# Binder substitutions against the Miro domain-containing protein MTH_765

The site on this target poses a mixed chemical problem. On one side is a strand with nonpolar side chains at I117 and P118, and its backbone can still take part in hydrogen bonds. Beside it runs a helix that sets C126, G129 and I137 among charged residues: K125, E132 and K136. P140 and Y141 form a rim at the far end. A binder therefore has to cover greasy patches, satisfy polar groups and avoid clashing with charges of both signs, all within a small area. The starting minibinder meets the site mostly with one long helix, its third, which is rich in tyrosine.

The target is the Miro domain-containing protein MTH_765 from Methanobacterium, and the sequence shown may be only one domain of it. A prediction model produced every structure and binding outcome discussed here; none was measured.

Target sequence: MDVKRIALIGGTGSGKTTALESFCEGMMQKGKKEQGTAYINGQKICCWSSSYPETSKELQVNTDGVMVFLDSTKGVTEDDAKLMNHLGDMNIPHVILANKQDLTKRKLDVRSSAPVIPTVARNTKCMVGAVETLLKIISPYQYHQNKCALEVVTIKSSAD

Starting binder sequence: EELLFSMKKFLKLIEKNKPTSKSQREILLLFYEFIKKIREEDDYESYSYYTAEFYYYYYSFKNYFEKKGLSTSFLDEILKLQ

This is the structural model for those sequences.
């Protein structure tokens, strides 16, 4: 039915690949881009990873939401700041992942109104939580209610 | 854990019933307790998990009120505290 296209964007080594491996099924690689699919609360998600220069013009047309990967051991880089400013200026749904929190508790100075979620990319529960939050931002009235809709349908069926 | 269960339970409750001013106050109290728990966490996995869950429920309630055409201004201060 409906597919949400989510871009994972961040610097080299920021944890994008590890994150895809942690929550996606059926990984494949096309050139330098890694792709995966997942089903989260009944919502099909098509995810792809990218670096900064390759994605800036694609974001408005082919992307429902963005997961911005910050490497907490390196802080907020100039490229990170440019990306976050662009996403904000273009009103593109996104969450900011302060990744590598197992390696440093460095508090990042993030200049964005988007959610900043500390993450460890290899931790599936952590990544699913971040994706669920992004889905609530992307589609407030759609499959975000799958938990509630499924429970409502279940409750009605139980009453029968 | 008890807090997350309360959030989930209350979200289901207001989806079945019309929200009231009492509902808004109870939601705010739940979020204040949530912020307190996040600020008390020194374990990075728990901190990560509760921060993600905080935003998940924040947007779940915001979306619900917006879907009903109701004001969400009572939630504005919650993001400032986080």
């Amino acid at each position: 039915m409906d597919v949400k296209r989510i871009a994972l964007i961040g610097g080299t080594g920021s944890g994008k690949t590890t994150a895809l491996e942690s929550f996606c099924e059926g990984m494949m690689q096309k050139g330098k881009k890694e792709q995966g699919t997942a089903y989260i609360n009944g919502q099909k998600i098509c995810c792809w990873s990218s670096s900064y220069p390759e994605t800036s013009k694609e974001l408005q047309v082919n992307t429902d939401g963005v997961m911005v990967f910050l490497d907490s051991t390196k802080g907020v880089t100039e490229d990170d700041a440019k990306l976050m400013n662009h996403l904000g200026d273009m009103n593109i749904p996104h969450v900011i992942l302060a990744n590598k929190q197992d390696l440093t508790k460095r508090k990042l100075d993030v200049r964005s109104s988007a959610p900043v979620i500390p993450t460890v990319a290899r931790n599936t529960k952590c990544m699913v939580g971040a994706v669920e939050t992004l889905l609530k931002i992307i589609s407030p009235y759609q499959y975000h209610q799958n938990k509630c809709a499924l429970e409502v349908v279940t409750i009605k069926s139980s009453a029968d | 854990e008890e807090l997350l269960f309360s959030m989930k339970k209350f979200l289901k409750l207001i989806e079945k019933n019309k929200p009231t001013s009492k509902s808004q106050r109870e939601i705010l109290l739940l979020f204040y307790e949530f912020i307190k728990k996040i600020r008390e966490e020194d374990d990075y996995e728990s901190y990560s998990y509760y921060t993600a869950e905080f935003y998940y429920y924040y947007y779940s309630f915001k979306n619900y009120f917006e879907k009903k055409g109701l004001s969400t201004s009572f939630l504005d201060e919650i993001l400032k505290l986080q």

Each round is compared with the parent sequence, meaning the best design so far.

1. The first substitution is S48Q, in the middle of the binder's third helix. In the parent sequence, the S48 side chain hydrogen-bonds to the backbone of target P118 and sits against C126. The binding outcome for S48Q, with the parent sequence as the point of comparison, is a large predicted loss. The model finds no reliable placement for Q48, so there are no new contacts to read. Glutamine is also polar but much longer, and it probably does not fit where serine does. S48 stays.

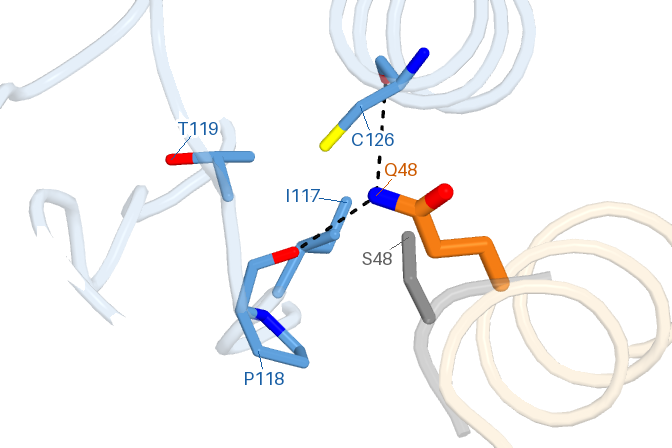
S48Q beside target residues I117, P118, T119 and C126, with the old side chain in gray, the new one in orange and the target in blue. Here and below, any dashes link polar atoms that lie close in one sampled model; the description keeps to bonds found in a majority of the models.

2. K67E reverses a charge near the end of the same helix, where K67 lies against target Y141. Benchmarked against the parent sequence, the K67E variant is predicted to rank about equally for binding. E67 still lies against Y141, and binder Y56 picks up a contact with K147. The ring of Y141 is uncharged, which may be why either sign is accepted. K67 stays.

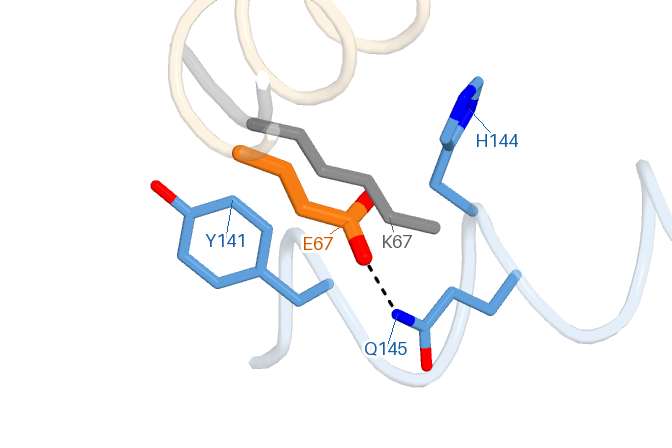
K67E beside target residues Y141, H144 and Q145.

3. N63A trades a polar side chain for a small nonpolar one. N63 hydrogen-bonds to the backbone of target K136 and touches P140. The N63A variant shows improved predicted binding to the target, a plain gain. A63 touches both P140 and Y141. Elsewhere, binder E53 forms a salt bridge with K147 and E66 a hydrogen bond with Y141. A small nonpolar residue probably suits this rim better, even at the cost of a hydrogen bond. A63 is carried forward.

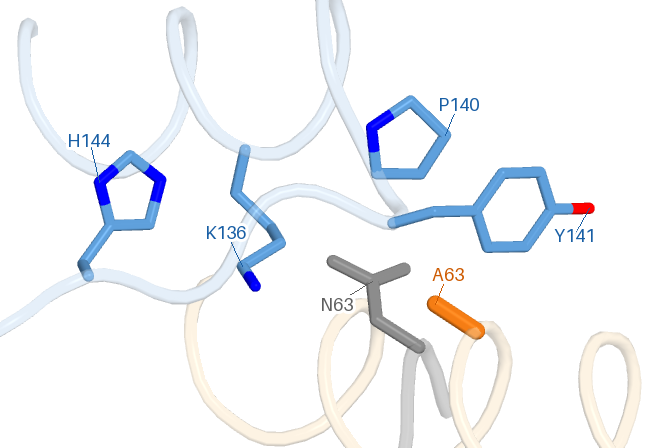
N63A beside target residues K136, P140, Y141 and H144.

4. A52H puts a bulky ring at a position facing the target's helix. A52 touches I117 and G129, and its backbone hydrogen-bonds to T133. The binding outcome for A52H, measured against the parent sequence, is a predicted wash. H52 keeps all three contacts, while binder Y49 loses K125 and Y56 loses E132. The kept and lost contacts may roughly cancel. A52 stays.

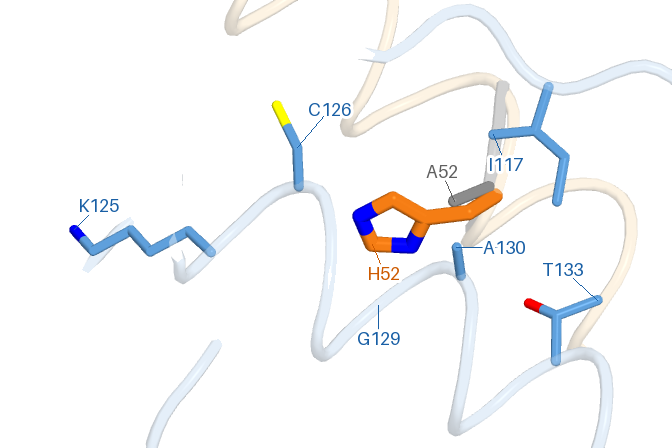
A52H beside target residues I117, K125, C126, G129, A130 and T133.

5. Three substitutions arrive together: S48T, Y55E and Y59Q. S48 hydrogen-bonds to the backbone of P118 and touches P118 and C126; Y55 covers P115; Y59 covers P115 and I137. Benchmarked against the parent sequence, the triple variant is predicted to rank far lower for binding. No dependable pose emerges for any of the three new residues. Replacing two aromatic rings with a charged and a polar side chain beside nonpolar P115 and I137 is a likely factor, but the round cannot divide the blame. None is kept.

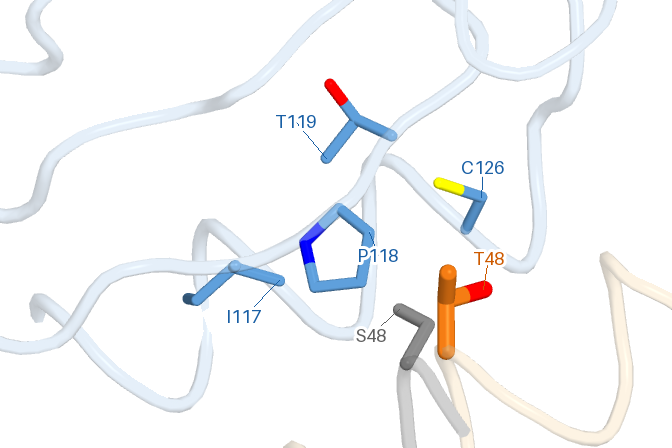
S48T, one of three substitutions in this variant, beside target residues I117, P118, T119 and C126.

6. E66M replaces a charged side chain with a nonpolar one of similar length. E66 hydrogen-bonds to target Y141 and rests against it. The E66M variant shows essentially unchanged predicted binding to the target. M66 makes only a marginal contact with Y141, and the binder shifts in its predicted pose. The contacts do not explain why losing the hydrogen bond costs so little. E66 stays.

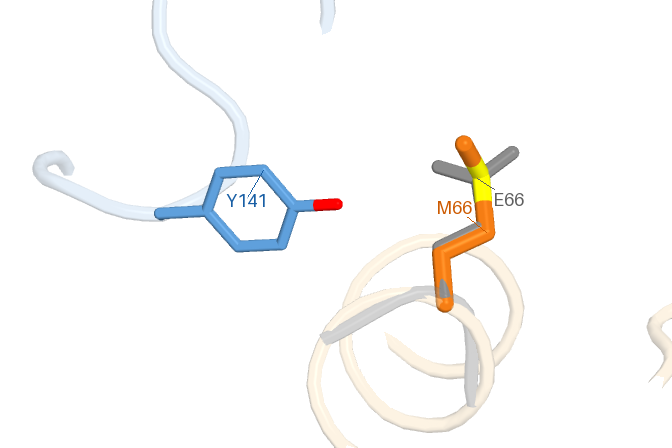
E66M beside target residue Y141, with the old binder laid onto the new pose.

7. Y56S removes an aromatic ring from the middle of the interface, where Y56 covers parts of target E132 and K136. The binding outcome for Y56S, set against the parent sequence, is a plain predicted loss. S56 hydrogen-bonds to K136, and the pose shifts. Binder Y55 gains I117, S60 a hydrogen bond to K136, and K67 one to Y141. In exchange, A52 loses I117 and its backbone hydrogen bond to T133, and A63 loses Y141. Serine is probably too small to replace the surface that tyrosine covers, even with new polar contacts. Y56 stays.

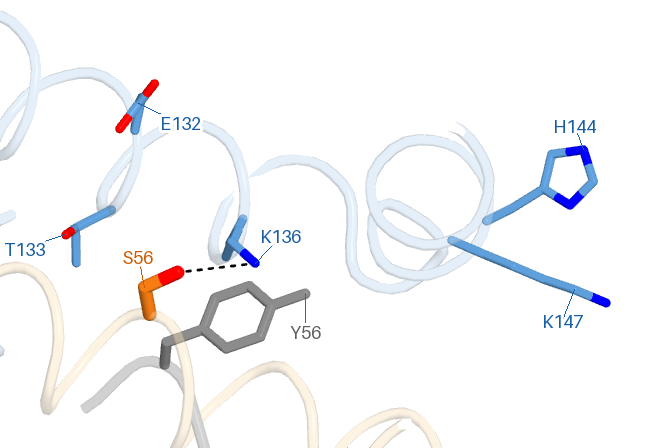
Y56S beside target residues E132, T133, K136, H144 and K147.

8. K67E returns, this time in a parent sequence that carries A63. K67 again lies against target Y141. Benchmarked against the parent sequence, K67E is once more predicted to rank about equally for binding. E67 keeps the contact with Y141, so the charge at this position seems to matter little in either background. K67 stays.

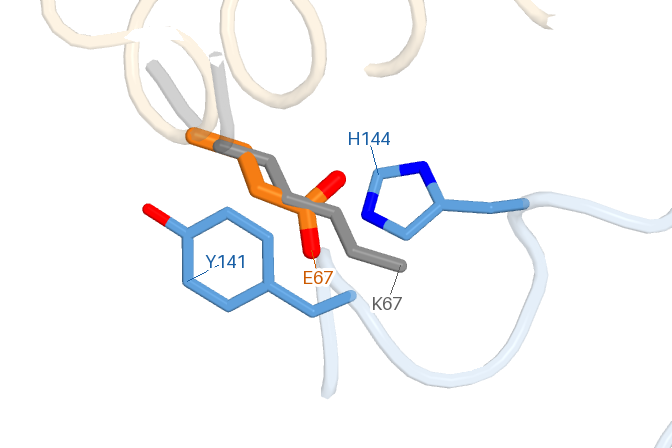
K67E, in the background carrying A63, beside target residues Y141 and H144.

9. E1N, Y47L and S71P are made together. Y47 lies against target P118, while E1 and S71, both in loops, have no lasting contact with the target. The triple variant shows improved predicted binding to the target, a plain gain. L47 still covers P118, and N1 and P71 remain away from the interface. The contacts do not explain the gain, and this round alone cannot say which substitution brings it. All three are carried forward.

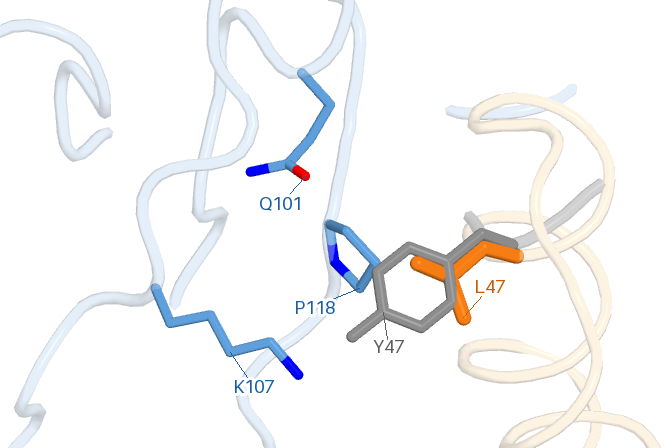
Y47L, one of three substitutions in this variant, beside target residues Q101, K107 and P118.

10. S48D places a negative charge at position 48, where serine's side chain hydrogen-bonds to the backbone of P118 and touches C126. The binding outcome for S48D, relative to the parent sequence, is a large predicted loss. The model cannot place D48 with confidence. Aspartate is both larger than serine and charged, and either property could disturb this close contact. S48 stays.

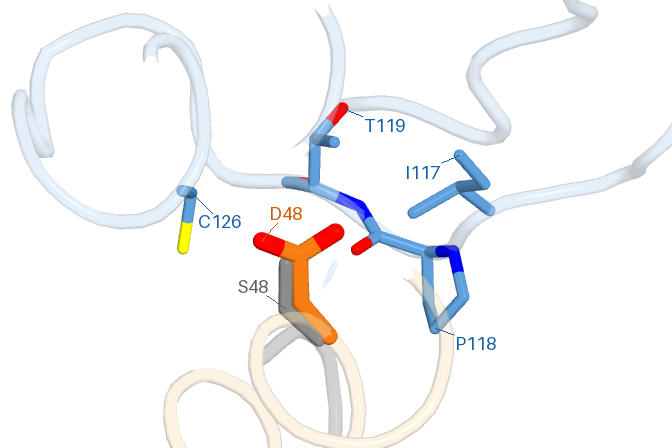
S48D beside target residues I117, P118, T119 and C126, with the variant laid onto the earlier pose.

11. L47Y restores the original tyrosine while leaving N1 and P71 in place. L47 covers target P118. Benchmarked against the parent sequence, the L47Y variant is predicted to rank about equally for binding. Y47 covers P118 as well; both side chains offer nonpolar surface to the proline. Y47L by itself therefore does not appear to account for the gain in round 9. L47 stays.

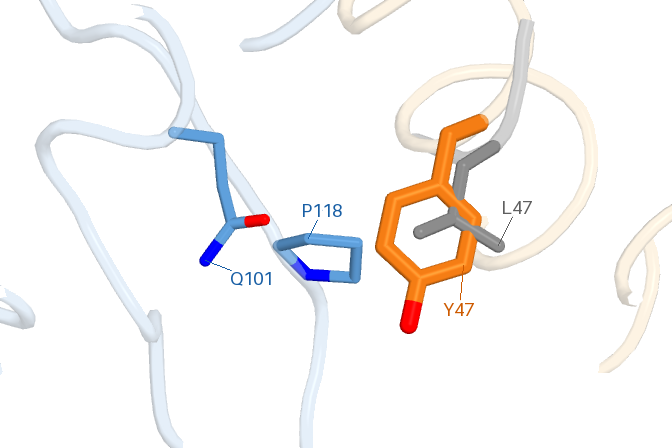
L47Y beside target residues Q101 and P118.

12. E45Q, L47K and E53Y are combined. E45 touches target N123, L47 covers P118, and E53 sits close to E132, which has the same negative charge. The triple variant shows strongly reduced predicted binding to the target. None of the new side chains has a trustworthy position. Lysine puts a charge where a nonpolar residue had covered P118, a plausible contributor, but the three effects cannot be separated. None is kept.

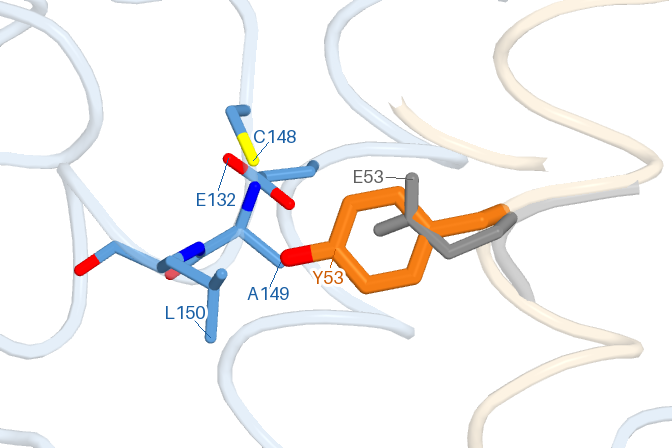
E53Y, one of three substitutions in this variant, beside target residues E132, C148, A149 and L150, with the variant laid onto the earlier pose.

13. S48L tries a nonpolar side chain at position 48, in place of the serine that hydrogen-bonds to the backbone of P118 and touches C126. The binding outcome for S48L, judged against the parent sequence, is a large predicted loss. L48 has no confident placement either. Leucine is bulkier and cannot form the side-chain hydrogen bond, which probably explains at least part of the drop. S48 stays.

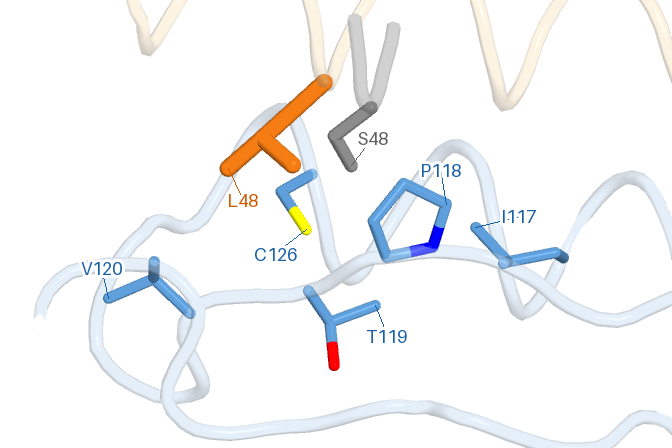
S48L beside target residues I117, P118, T119, V120 and C126.

14. A52S adds a single hydroxyl group at position 52. A52 touches I117 and G129, and its backbone hydrogen-bonds to T133. Benchmarked against the parent sequence, the A52S variant is predicted to rank higher for binding, a plain gain. S52 keeps G129 and the backbone hydrogen bond but loses I117, while binder Y44 gains N123. This modest exchange does not clearly explain the result. S52 is carried forward.

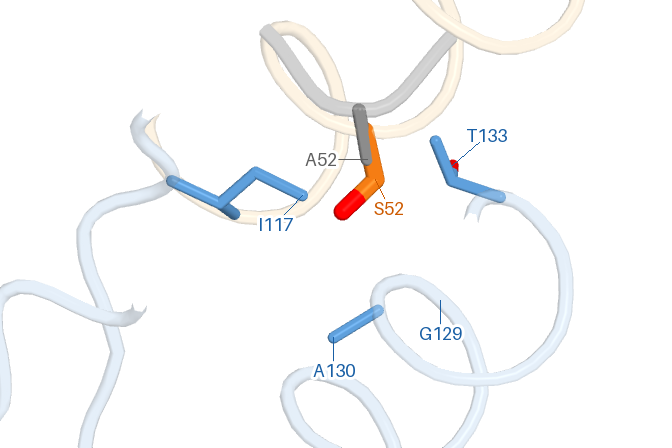
A52S beside target residues I117, G129, A130 and T133.

15. E45D, L47G and Y57W are introduced together. E45 touches target N123 and forms a salt bridge with K125, L47 covers P118, and Y57 has no lasting contact with the target. The triple variant shows strongly reduced predicted binding to the target. No new residue can be placed reliably. Glycine has no side chain with which to cover P118, which may contribute, but the round does not isolate it. None is kept.

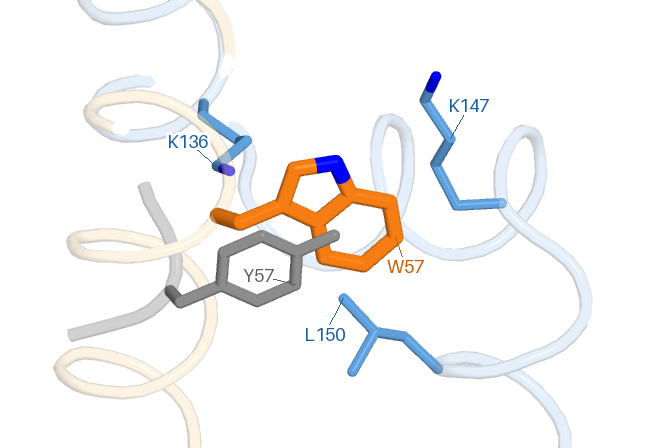
Y57W, one of three substitutions in this variant, beside target residues K136, K147 and L150.

16. E53K reverses the charge that sits near target E132, where E53 is a like-charged neighbor. The binding outcome for E53K, compared with the parent sequence, is a predicted wash. K53 comes only marginally near E132, and the pose shifts. Opposite charges should attract, but with so little contact the benefit is probably small. E53 stays.

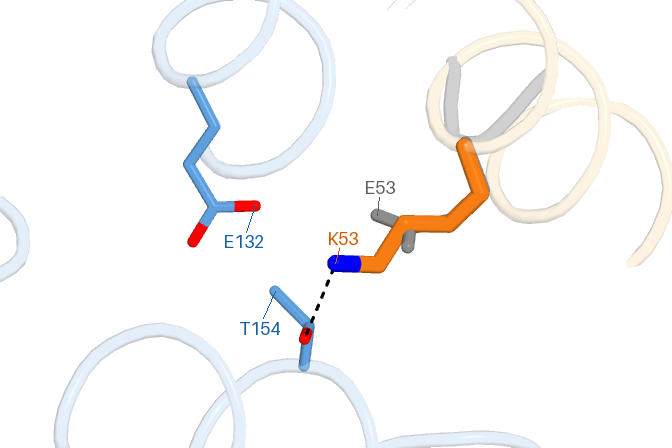
E53K beside target residues E132 and T154.

17. K12W places a large aromatic residue on the binder's first helix, where K12 has no lasting contact with the target. Benchmarked against the parent sequence, the K12W variant is predicted to rank about equally for binding. W12 finds no lasting contact either, and binder Y44 loses C126. A side chain that does not reach the target has little direct way to help. K12 stays.

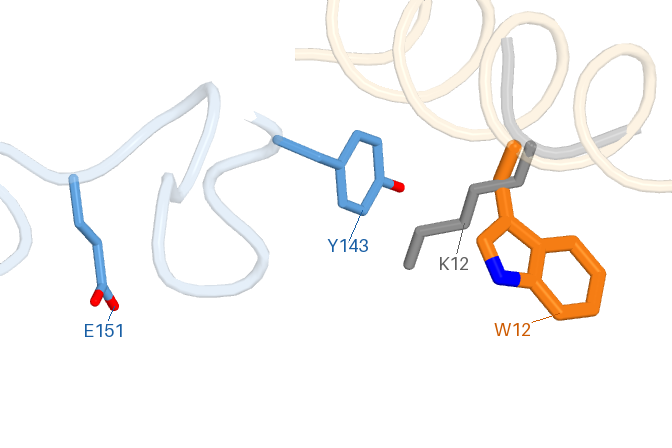
K12W beside target residues Y143 and E151.

The best design overall is the one reached in round 14, carrying E1N, Y47L, A52S, N63A and S71P. Its predicted gain over the starting binder is large, and its interface is modelled with confidence.

Final binder sequence: NELLFSMKKFLKLIEKNKPTSKSQREILLLFYEFIKKIREEDDYESLSYYTSEFYYYYYSFKAYFEKKGLPTSFLDEILKLQ

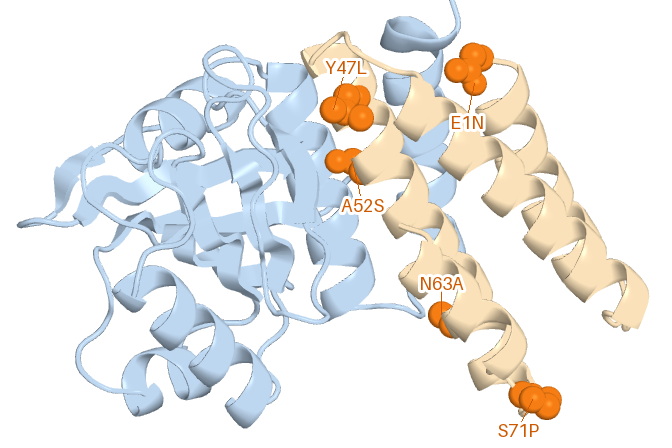
The whole final complex, with the target in pale blue, the binder in pale orange and the side chains that differ from the start as orange spheres.

What does this target want from a binder? The predictions favor a third helix that sets small residues at its closest contacts and broader ones around them. Position 48 is the most demanding: serine, small and able to hydrogen-bond to the backbone of P118, is favored, and glutamine, aspartate and leucine each bring a large predicted loss on their own. Threonine was tried only in company, so its own effect is unknown. At position 52, serine is favored over alanine, while histidine merely matches alanine. At position 63, small nonpolar alanine is favored over asparagine beside P140 and Y141.

Around these, the predictions favor keeping the tyrosine at 56, next to K136. Tyrosines at 55 and 59 suit nonpolar P115 and I137, though they were replaced only together and alongside S48T. Position 47 accepts leucine or tyrosine over P118; lysine and glycine appear only in combinations that fare badly, so caution there is reasonable but unproven. The same doubt covers E45, whose salt bridge with K125 is worth keeping.

Positions 53, 66 and 67 tolerate the changes tried, and tryptophan at 12 adds nothing. The main things to avoid are bulk or charge at 48 and the loss of the ring at 56. Whether any of these designs truly binds remains to be tested.